Changing a minibinder against a HipA N-terminal subdomain protein

The starting design is a 93-residue minibinder that lies with its beta sheet against the target, a HipA N-terminal subdomain 1 domain-containing protein from Alphaproteobacteria. All structures and binding changes described here are computational predictions, and none has been checked by measurement.

Target sequence: MHRRELLTTTANPDARHDYLVELSGEPAPGTRLTLRYVPDRLIAKPDGFAAYLASAPTDGTLEGLALSTLDDVNNELVPRWAEVTAERSSPVPHRVLVEDRQPNWDNPHLFSRMKRI

Starting binder sequence: MEEYLKLAKDLAERLEIKIRIIETFNPQTPGDYLVVLSKDNPSLPKIFIYPAEGVIFVWYDDEEDGIEHSNALAELIAERGLPVKIKPVARRR

Predicted structure:
């Protein structure tokens, strides 16, 4: 019944490796939402992510959307690291970036690569 | 690891919450670790138990919840004589 449960998951095929996954879409016309994360045990199913975005509330702030998405991702995917970027271009360019990482995880080498892409 | 699975279940009972436990590993630290989080209340702290490193992280949004979880853990750890310390960590918001 909770919206976050639309974020269905499957097992990470190789949890011994830190790698980046990126999923994106439009929860509403003119709004772009991008999830980037480093999986732990779970990876998001793309159809679940699409359903999750399609069910997004339409009456909140861009900041609220980004923050609640990050919270839902953290609770359903339980990633080592996650970043949500939410964007709108009207009435002015508006971008919100939020991120979390598990307390005892770091991968500086991976983060260096992420900045290049 | 069995001792820490029981610790997590006893914590859930003491705090009267339903939990989800994920056993996993960090490729850059020794040994497996546990993630313990509430099923019903996503705002409650997440607990990261690293037995090989002898540390438990209490990752909290709300300071009062972090204190409550940390205190309950400390009592259970002492009762069981477990060689682990608690490290509360505030989530950046």
């Amino acid at each position: 019944m909770h919206r976050r449960e639309l974020l269905t998951t499957t097992a990470n095929p190789d949890a011994r490796h830190d790698y980046l996954v990126e999923l994106s879409g439009e929860p509403a016309p003119g709004t772009r939402l991008t999830l980037r994360y480093v999986p732990d045990r779970l990876i998001a199913k793309p159809d679940g992510f699409a359903a999750y975005l399609a069910s997004a509330p339409t009456d909140g702030t861009l900041e609220g959307l980004a923050l609640s998405t990050l919270d839902d991702v953290n609770n359903e995917l339980v990633p080592r690291w996650a970043e949500v970027t939410a964007e709108r271009s009207s009435p002015v360019p508006h971008r919100v970036l939020v991120e979390d990482r598990q307390p005892n995880w770091d991968n500086p080498h991976l983060f260096s690569r992420m900045k290049r892409i | 690891m069995e001792e820490y699975l029981k610790l997590a279940k006893d914590l859930a009972e003491r705090l009267e919450i339903k939990i989800r436990i994920i056993e996993t590993f960090n490729p850059q630290t020794p040994g497996d670790y546990l993630v313990v989080l509430s099923k019903d209340n996503p705002s409650l702290p997440k607990i990261f138990i690293y037995p090989a490193e002898g540390v438990i992280f209490v990752w909290y949004d709300d300071e009062e919840d972090g204190i409550e979880h940390s205190n309950a853990l400390a009592e259970l750890i002492a009762e069981r004589g477990l060689p682990v310390k608690i490290k509360p960590v505030a989530r950046r918001r």

The binder's first strand makes backbone hydrogen bonds from E23 and F25 to target R41 and R80. Binder I22, V35 and L37 gather around target V78, while the aromatic residues F48, Y50, F57 and W59 cover the target's stretch from D100 to N104. Arginines in the binder's tail reach target D71 and D100. Each round changes the best design so far, called the baseline, and is compared with it.

The opening change is I22K, at a first-strand isoleucine that rests against target R41 and V78. It is predicted to be deleterious. The lysine touches target L42 and V78 and hydrogen bonds to the E76 backbone, with which residue binder R20 also forms a salt bridge, but the contact with R41 is gone. A positive charge is probably a poor substitute for a hydrophobic group beside that arginine.

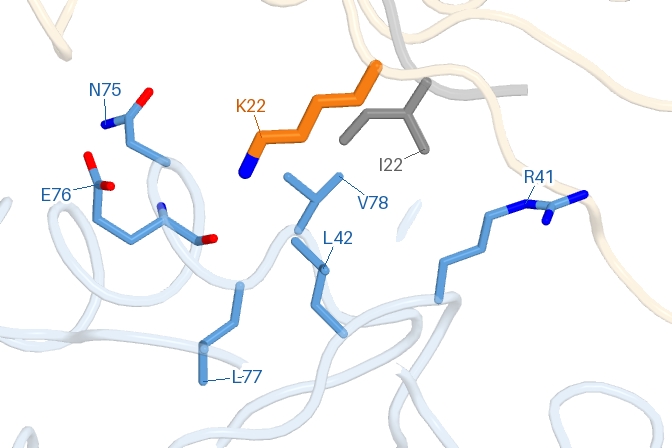
I22K near target R41, L42, E76 and V78, with the old side chain gray, the new one orange and target residues blue. Here and below, any dashes link polar atoms that lie close in one sampled model; the discussion ignores those that don't recur across predictions.

R20Q replaces an arginine on the same strand that hydrogen bonds to the backbone of target N75. Predicted binding is essentially unchanged, and the baseline stays. The glutamine finds no lasting partner, which suggests that the arginine's bond adds little.

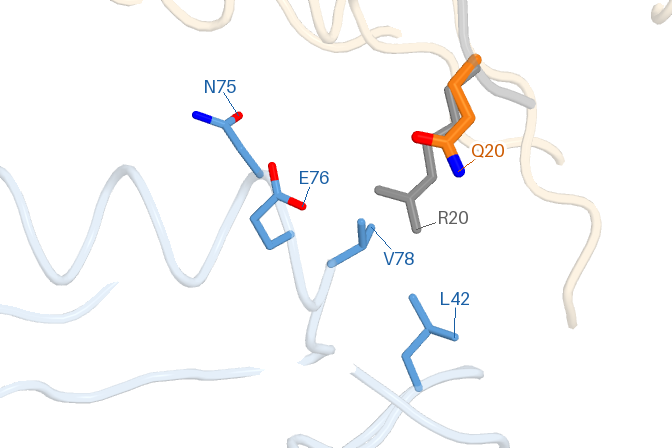
R20Q with target L42, N75, E76 and V78.

Next, F25P and F48S come together. Binder F25 lies against target A15 and R16 and bonds through its backbone to R80, while F48 on the third strand covers target Q102 and P103. Computed binding goes down sharply, and the binder can no longer be placed reliably. Proline lacks the amide hydrogen used in strand pairing, and serine gives up a broad nonpolar surface. Either could be responsible.

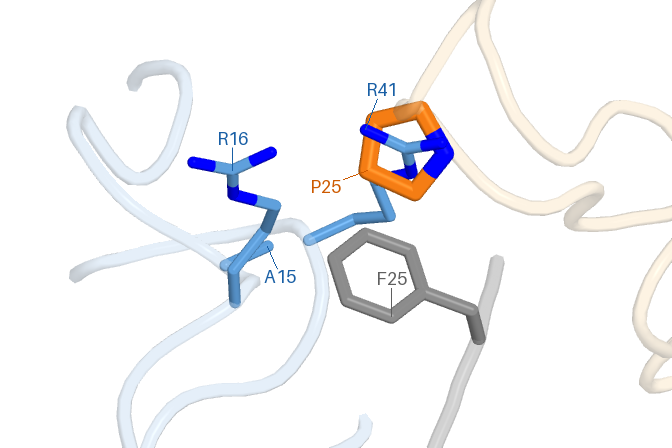
F25P, laid onto the earlier design's pose, with target A15, R16 and R41.

W59E changes a fourth-strand tryptophan that contacts target D100, R101 and P103. The variant comes out ahead in the prediction and becomes the baseline. The contacts do not explain this: the glutamate sits near the like charge of target D100, and binder Y33, L37 and R91 lose interactions with target D40, N75 and D71, respectively. The bulky ring may have fitted less well than its contacts imply.

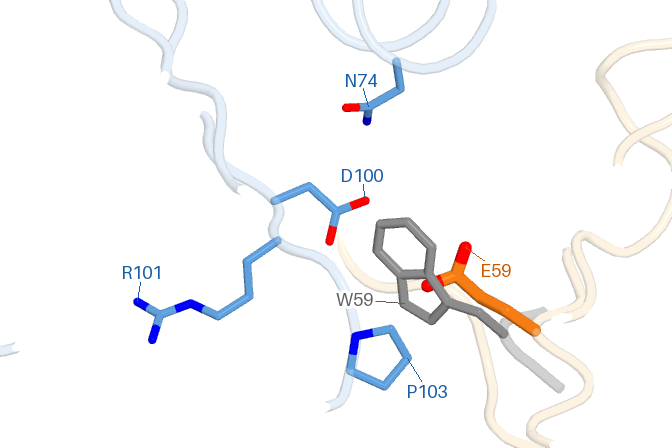
W59E with target N74, D100, R101 and P103.

The next round pairs K6E, in the binder's first helix and out of contact with the target, with K46R, at a third-strand lysine that now only grazes target N74 and N75. Predicted binding is reduced. R46 forms a salt bridge with target D100 and E6 touches nothing on the target, so the contacts give no reason for the decline.

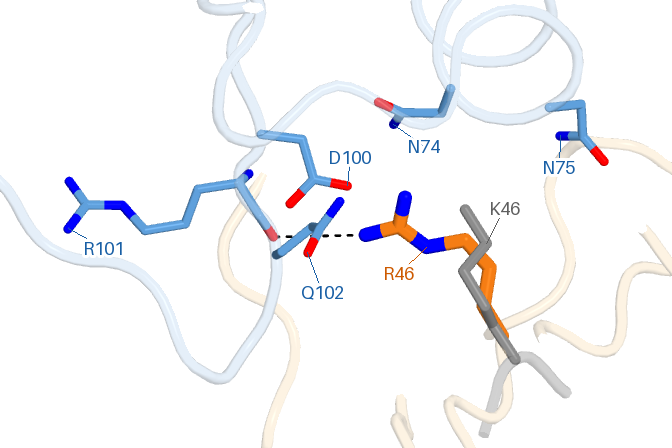
K46R with target N74, N75, D100, R101 and Q102.

K46Y changes that same lysine, this time alongside Y50H, at a third-strand tyrosine lying against target N104. The pair is predicted to be deleterious. Y46 settles against target N74, while H50 hardly reaches N104. The smaller ring's poorer coverage could matter, as could the lost charge at position 46.

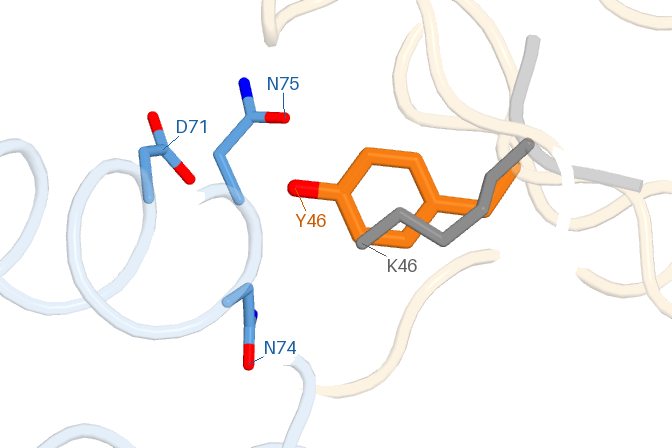
K46Y with target D71, N74 and N75.

L37Y and R92E alter two light contacts: the second-strand leucine brushes target N75 and V78, and the tail arginine brushes target E99 and D100. This design falls far behind in the prediction, with no dependable placement on the target. Tyrosine may crowd the space by V78, or glutamate may be repelled by the acidic pair.

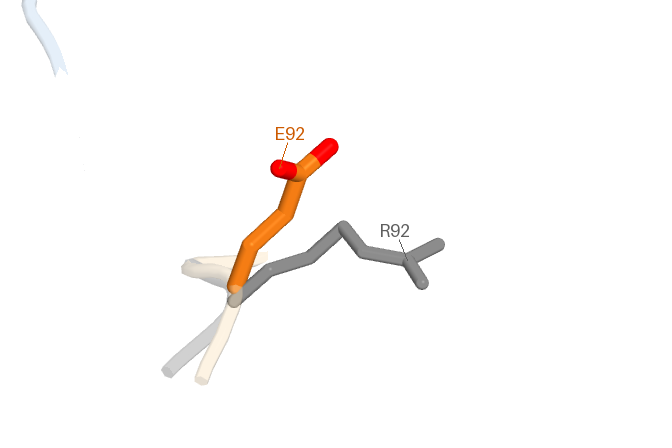
R92E, laid onto the earlier design's pose, with no target residue close enough to draw.

K46R now appears alone, again replacing the lysine that grazes target N74 and N75. It is predicted to be neutral and is not kept. The arginine contacts target N74 and forms a salt bridge with D100, but binder D61 ends up near target D71, a repulsion that may offset the gain. By comparison, K6E looks like the costly part of the earlier pair, perhaps through the binder's fold or overall charge.

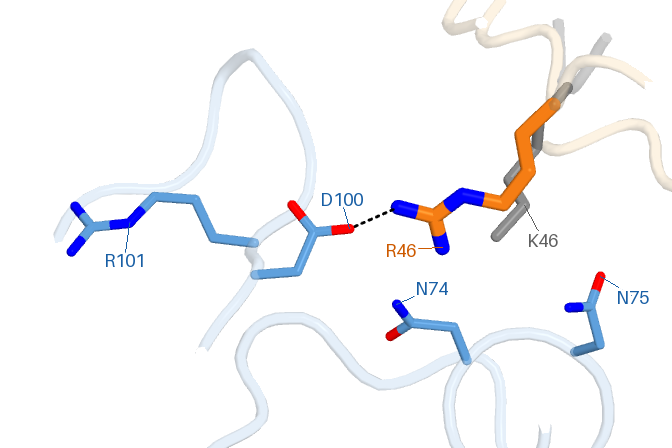
K46R with target N74, N75, D100 and R101.

I22V and F25I shrink two first-strand side chains. In this baseline, I22 touches target R41 and V78, and F25 touches target A15, R16 and R41. Computed binding goes down. V22 no longer reaches V78, and I25 loses R41 while keeping its backbone bond to R80. New hydrogen bonds elsewhere apparently cannot make up for the thinner packing, though the two changes cannot be separated.

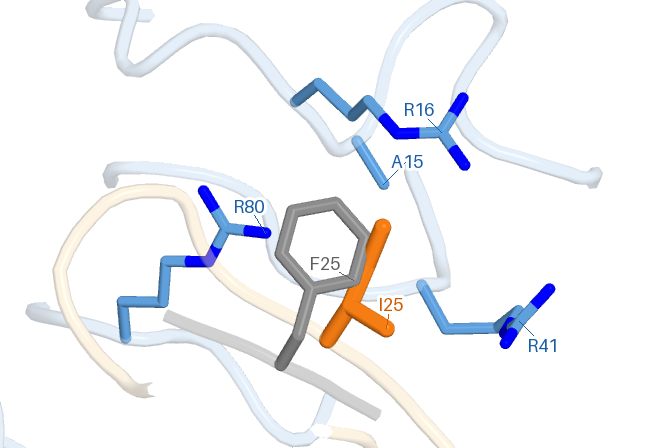
F25I with target A15, R16, R41 and R80.

F48L replaces the ring over target Q102 and P103. Predicted binding is reduced. Leucine touches the same residues, and binder Y33 even gains contacts with target D40 and Q102. Shape is the likely difference, since a flat aromatic face fits against a proline ring better than a branched chain does.

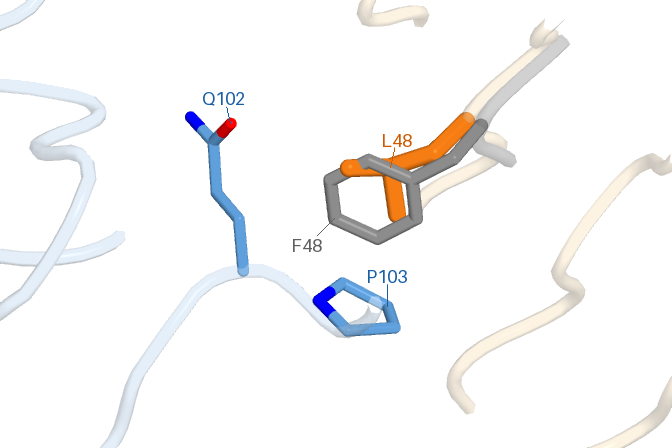
F48L with target Q102 and P103.

In the following round, E53T changes a loop glutamate that hydrogen bonds to target N104, and F57H changes a fourth-strand ring lying against target P103 and N104. The variant comes out behind in the prediction. T53 makes no lasting contact and H57 keeps only P103. Both withdraw from N104, which plausibly accounts for the loss.

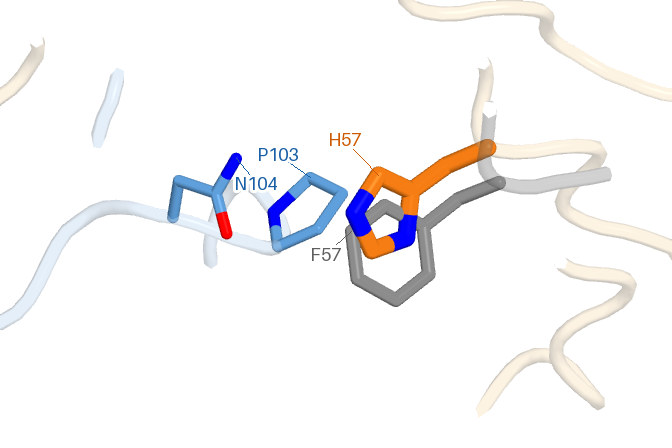
F57H with target P103 and N104.

P30G alters a proline at the start of the binder's second strand that has no regular contact with the target. Computed binding goes up by a large margin, and this becomes the baseline. Glycine makes no contact either, and the interface actually loses the touch of binder T24 on target R41 and the bond from binder E53 to target N104. The contacts cannot explain the gain. Removing proline's rigid ring may let the neighboring binder loop settle more comfortably.

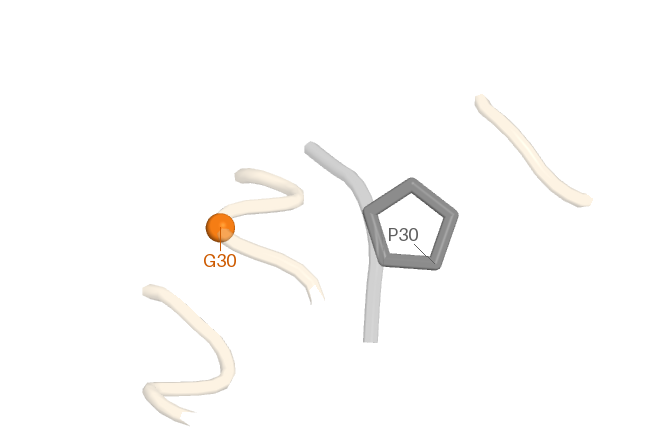
P30G, with the old binder laid onto the new pose and no target residue close enough to draw.

G31E changes the adjacent glycine, also clear of the target. It is predicted to be neutral, so the baseline stands. The glutamate engages nothing on the target, and this position seems to have room for a side chain.

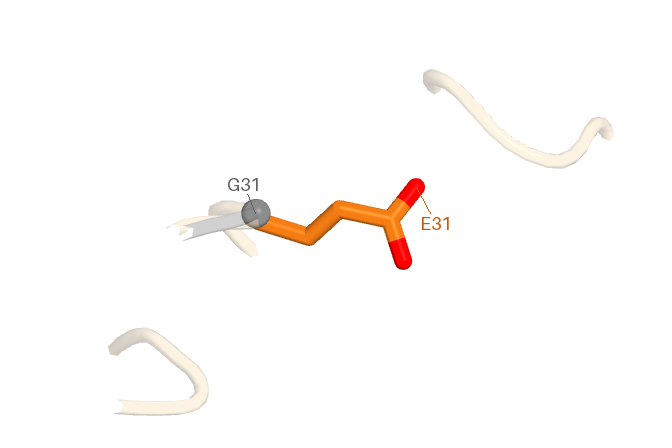
G31E, with no target residue close enough to draw.

K39I replaces a loop lysine in slight contact with target R4. Computed binding goes down. The isoleucine loses that contact, although binder P42 gains a backbone hydrogen bond to target N75. A hydrophobic group with nothing to bury against is probably ill suited to this loop.

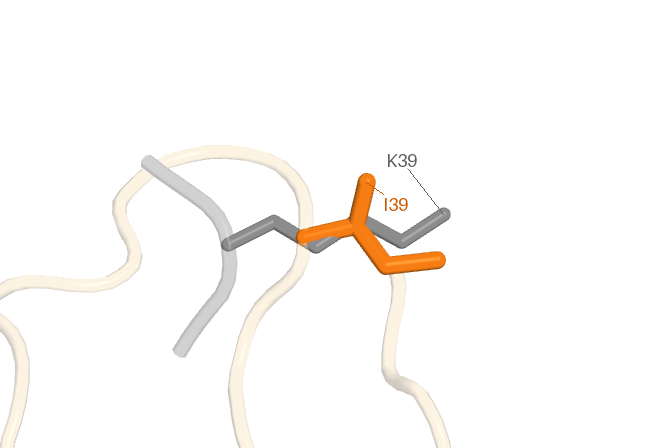
K39I, with no target residue close enough to draw.

L37Q and E59D follow. The leucine currently rests on target V78, and the glutamate sits near target D100. Together the changes are predicted to be deleterious. Q37 trades the nonpolar contact for a hydrogen bond to the target's N75 backbone, while D59 remains close to D100. Uncovering V78 is a plausible cost, but the shorter acid may also contribute.

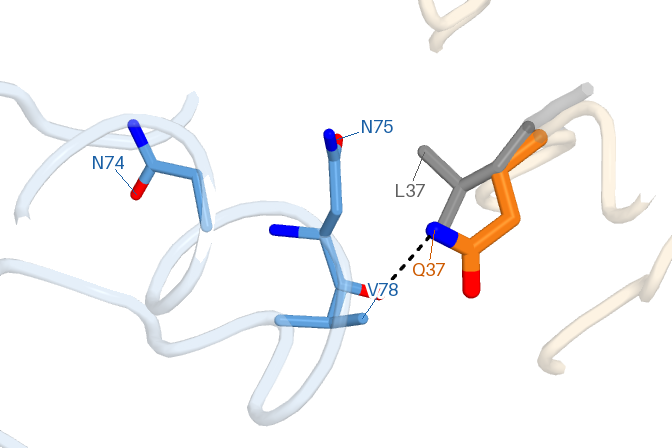
L37Q with target N74, N75 and V78.

E16G changes a binder loop residue that does not engage the target, and K46R accompanies it, replacing a lysine that now hydrogen bonds to target N75. Predicted binding is improved, and both changes enter the baseline. R46 again contacts target N74 and pairs with D100, while G16 makes no contact. K46R alone was neutral on an earlier baseline, so glycine may help by easing a turn or removing a negative charge, but neither change is isolated in this background.

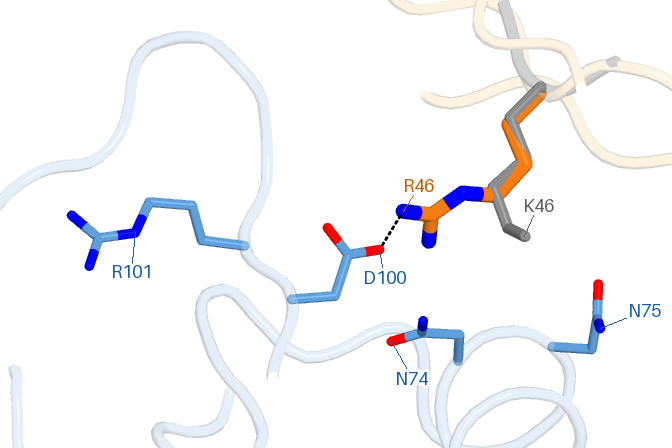
K46R with target N74, N75, D100 and R101.

K39Y and E53W put aromatic rings at two loop positions that only skim target R4 and N104, respectively. Computed binding drops steeply. Y39 hydrogen bonds to target E5 and, through its backbone, to R4, and W53 lies against N104, but binder P42 loses its contact with R4. The bulky groups may disturb how the loops sit, despite the added contacts.

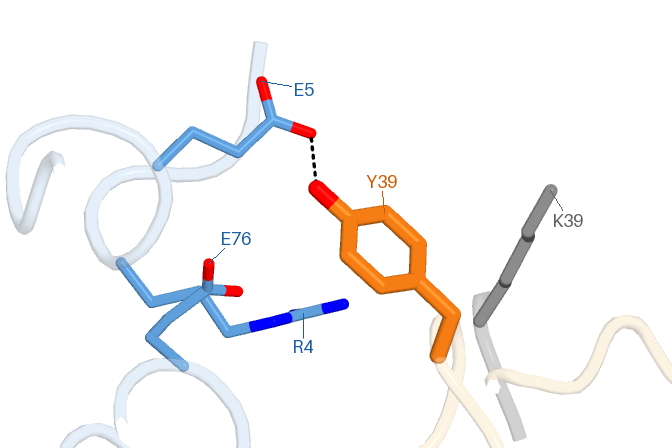
K39Y with target R4, E5 and E76.

E53Y changes only the glutamate that skims target N104. It comes out behind in the prediction. Tyrosine makes no better contact with N104, so it seems to give up a soluble, charged side chain for nothing in return.

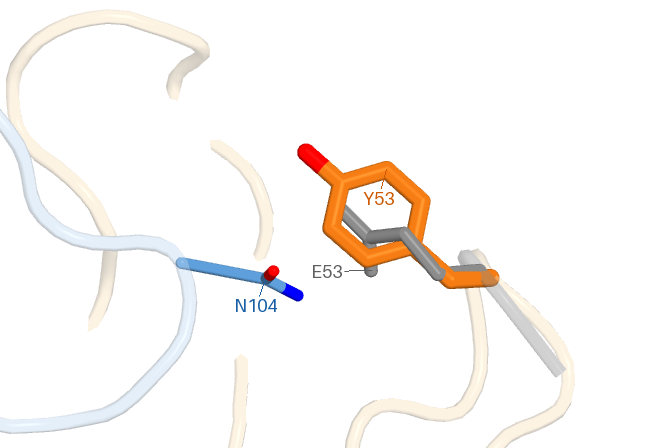
E53Y with target N104.

The best design overall carries E16G, P30G, K46R and W59E. Its predicted binding is far better than that of the starting design, and its interface is modelled with confidence.

Final binder sequence: MEEYLKLAKDLAERLGIKIRIIETFNPQTGGDYLVVLSKDNPSLPRIFIYPAEGVIFVEYDDEEDGIEHSNALAELIAERGLPVKIKPVARRR

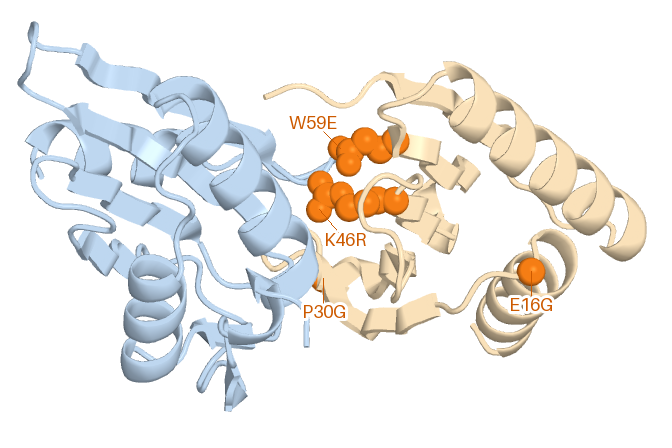
The final complex, with the target pale blue, the binder pale orange and side chains that differ from the start as orange spheres.

Against this target, the predictions favor a first strand that bonds through its backbone to target R41 and R80, with full-sized hydrophobic side chains at binder positions 22 and 25. They favor nonpolar cover for target V78 from binder I22, V35 and L37, and aromatic rings over target Q102, P103 and N104 from binder F48, Y50 and F57. Apart from I22 and F48, this evidence comes from paired changes or retained contacts. The acidic target residues D100 and D71 pair with binder R46 and R93, though the D100 salt bridge brings no predicted gain by itself.

The predictions also prefer glutamate to tryptophan at binder position 59, glycine to proline at 30, and the original charged residues to hydrophobic or aromatic ones at 39 and 53. They argue against lysine at 22, leucine at 48 and, less certainly, proline at 25. Extra contacts are a poor guide here, since the largest predicted gain from a single round comes at a position that does not touch the target.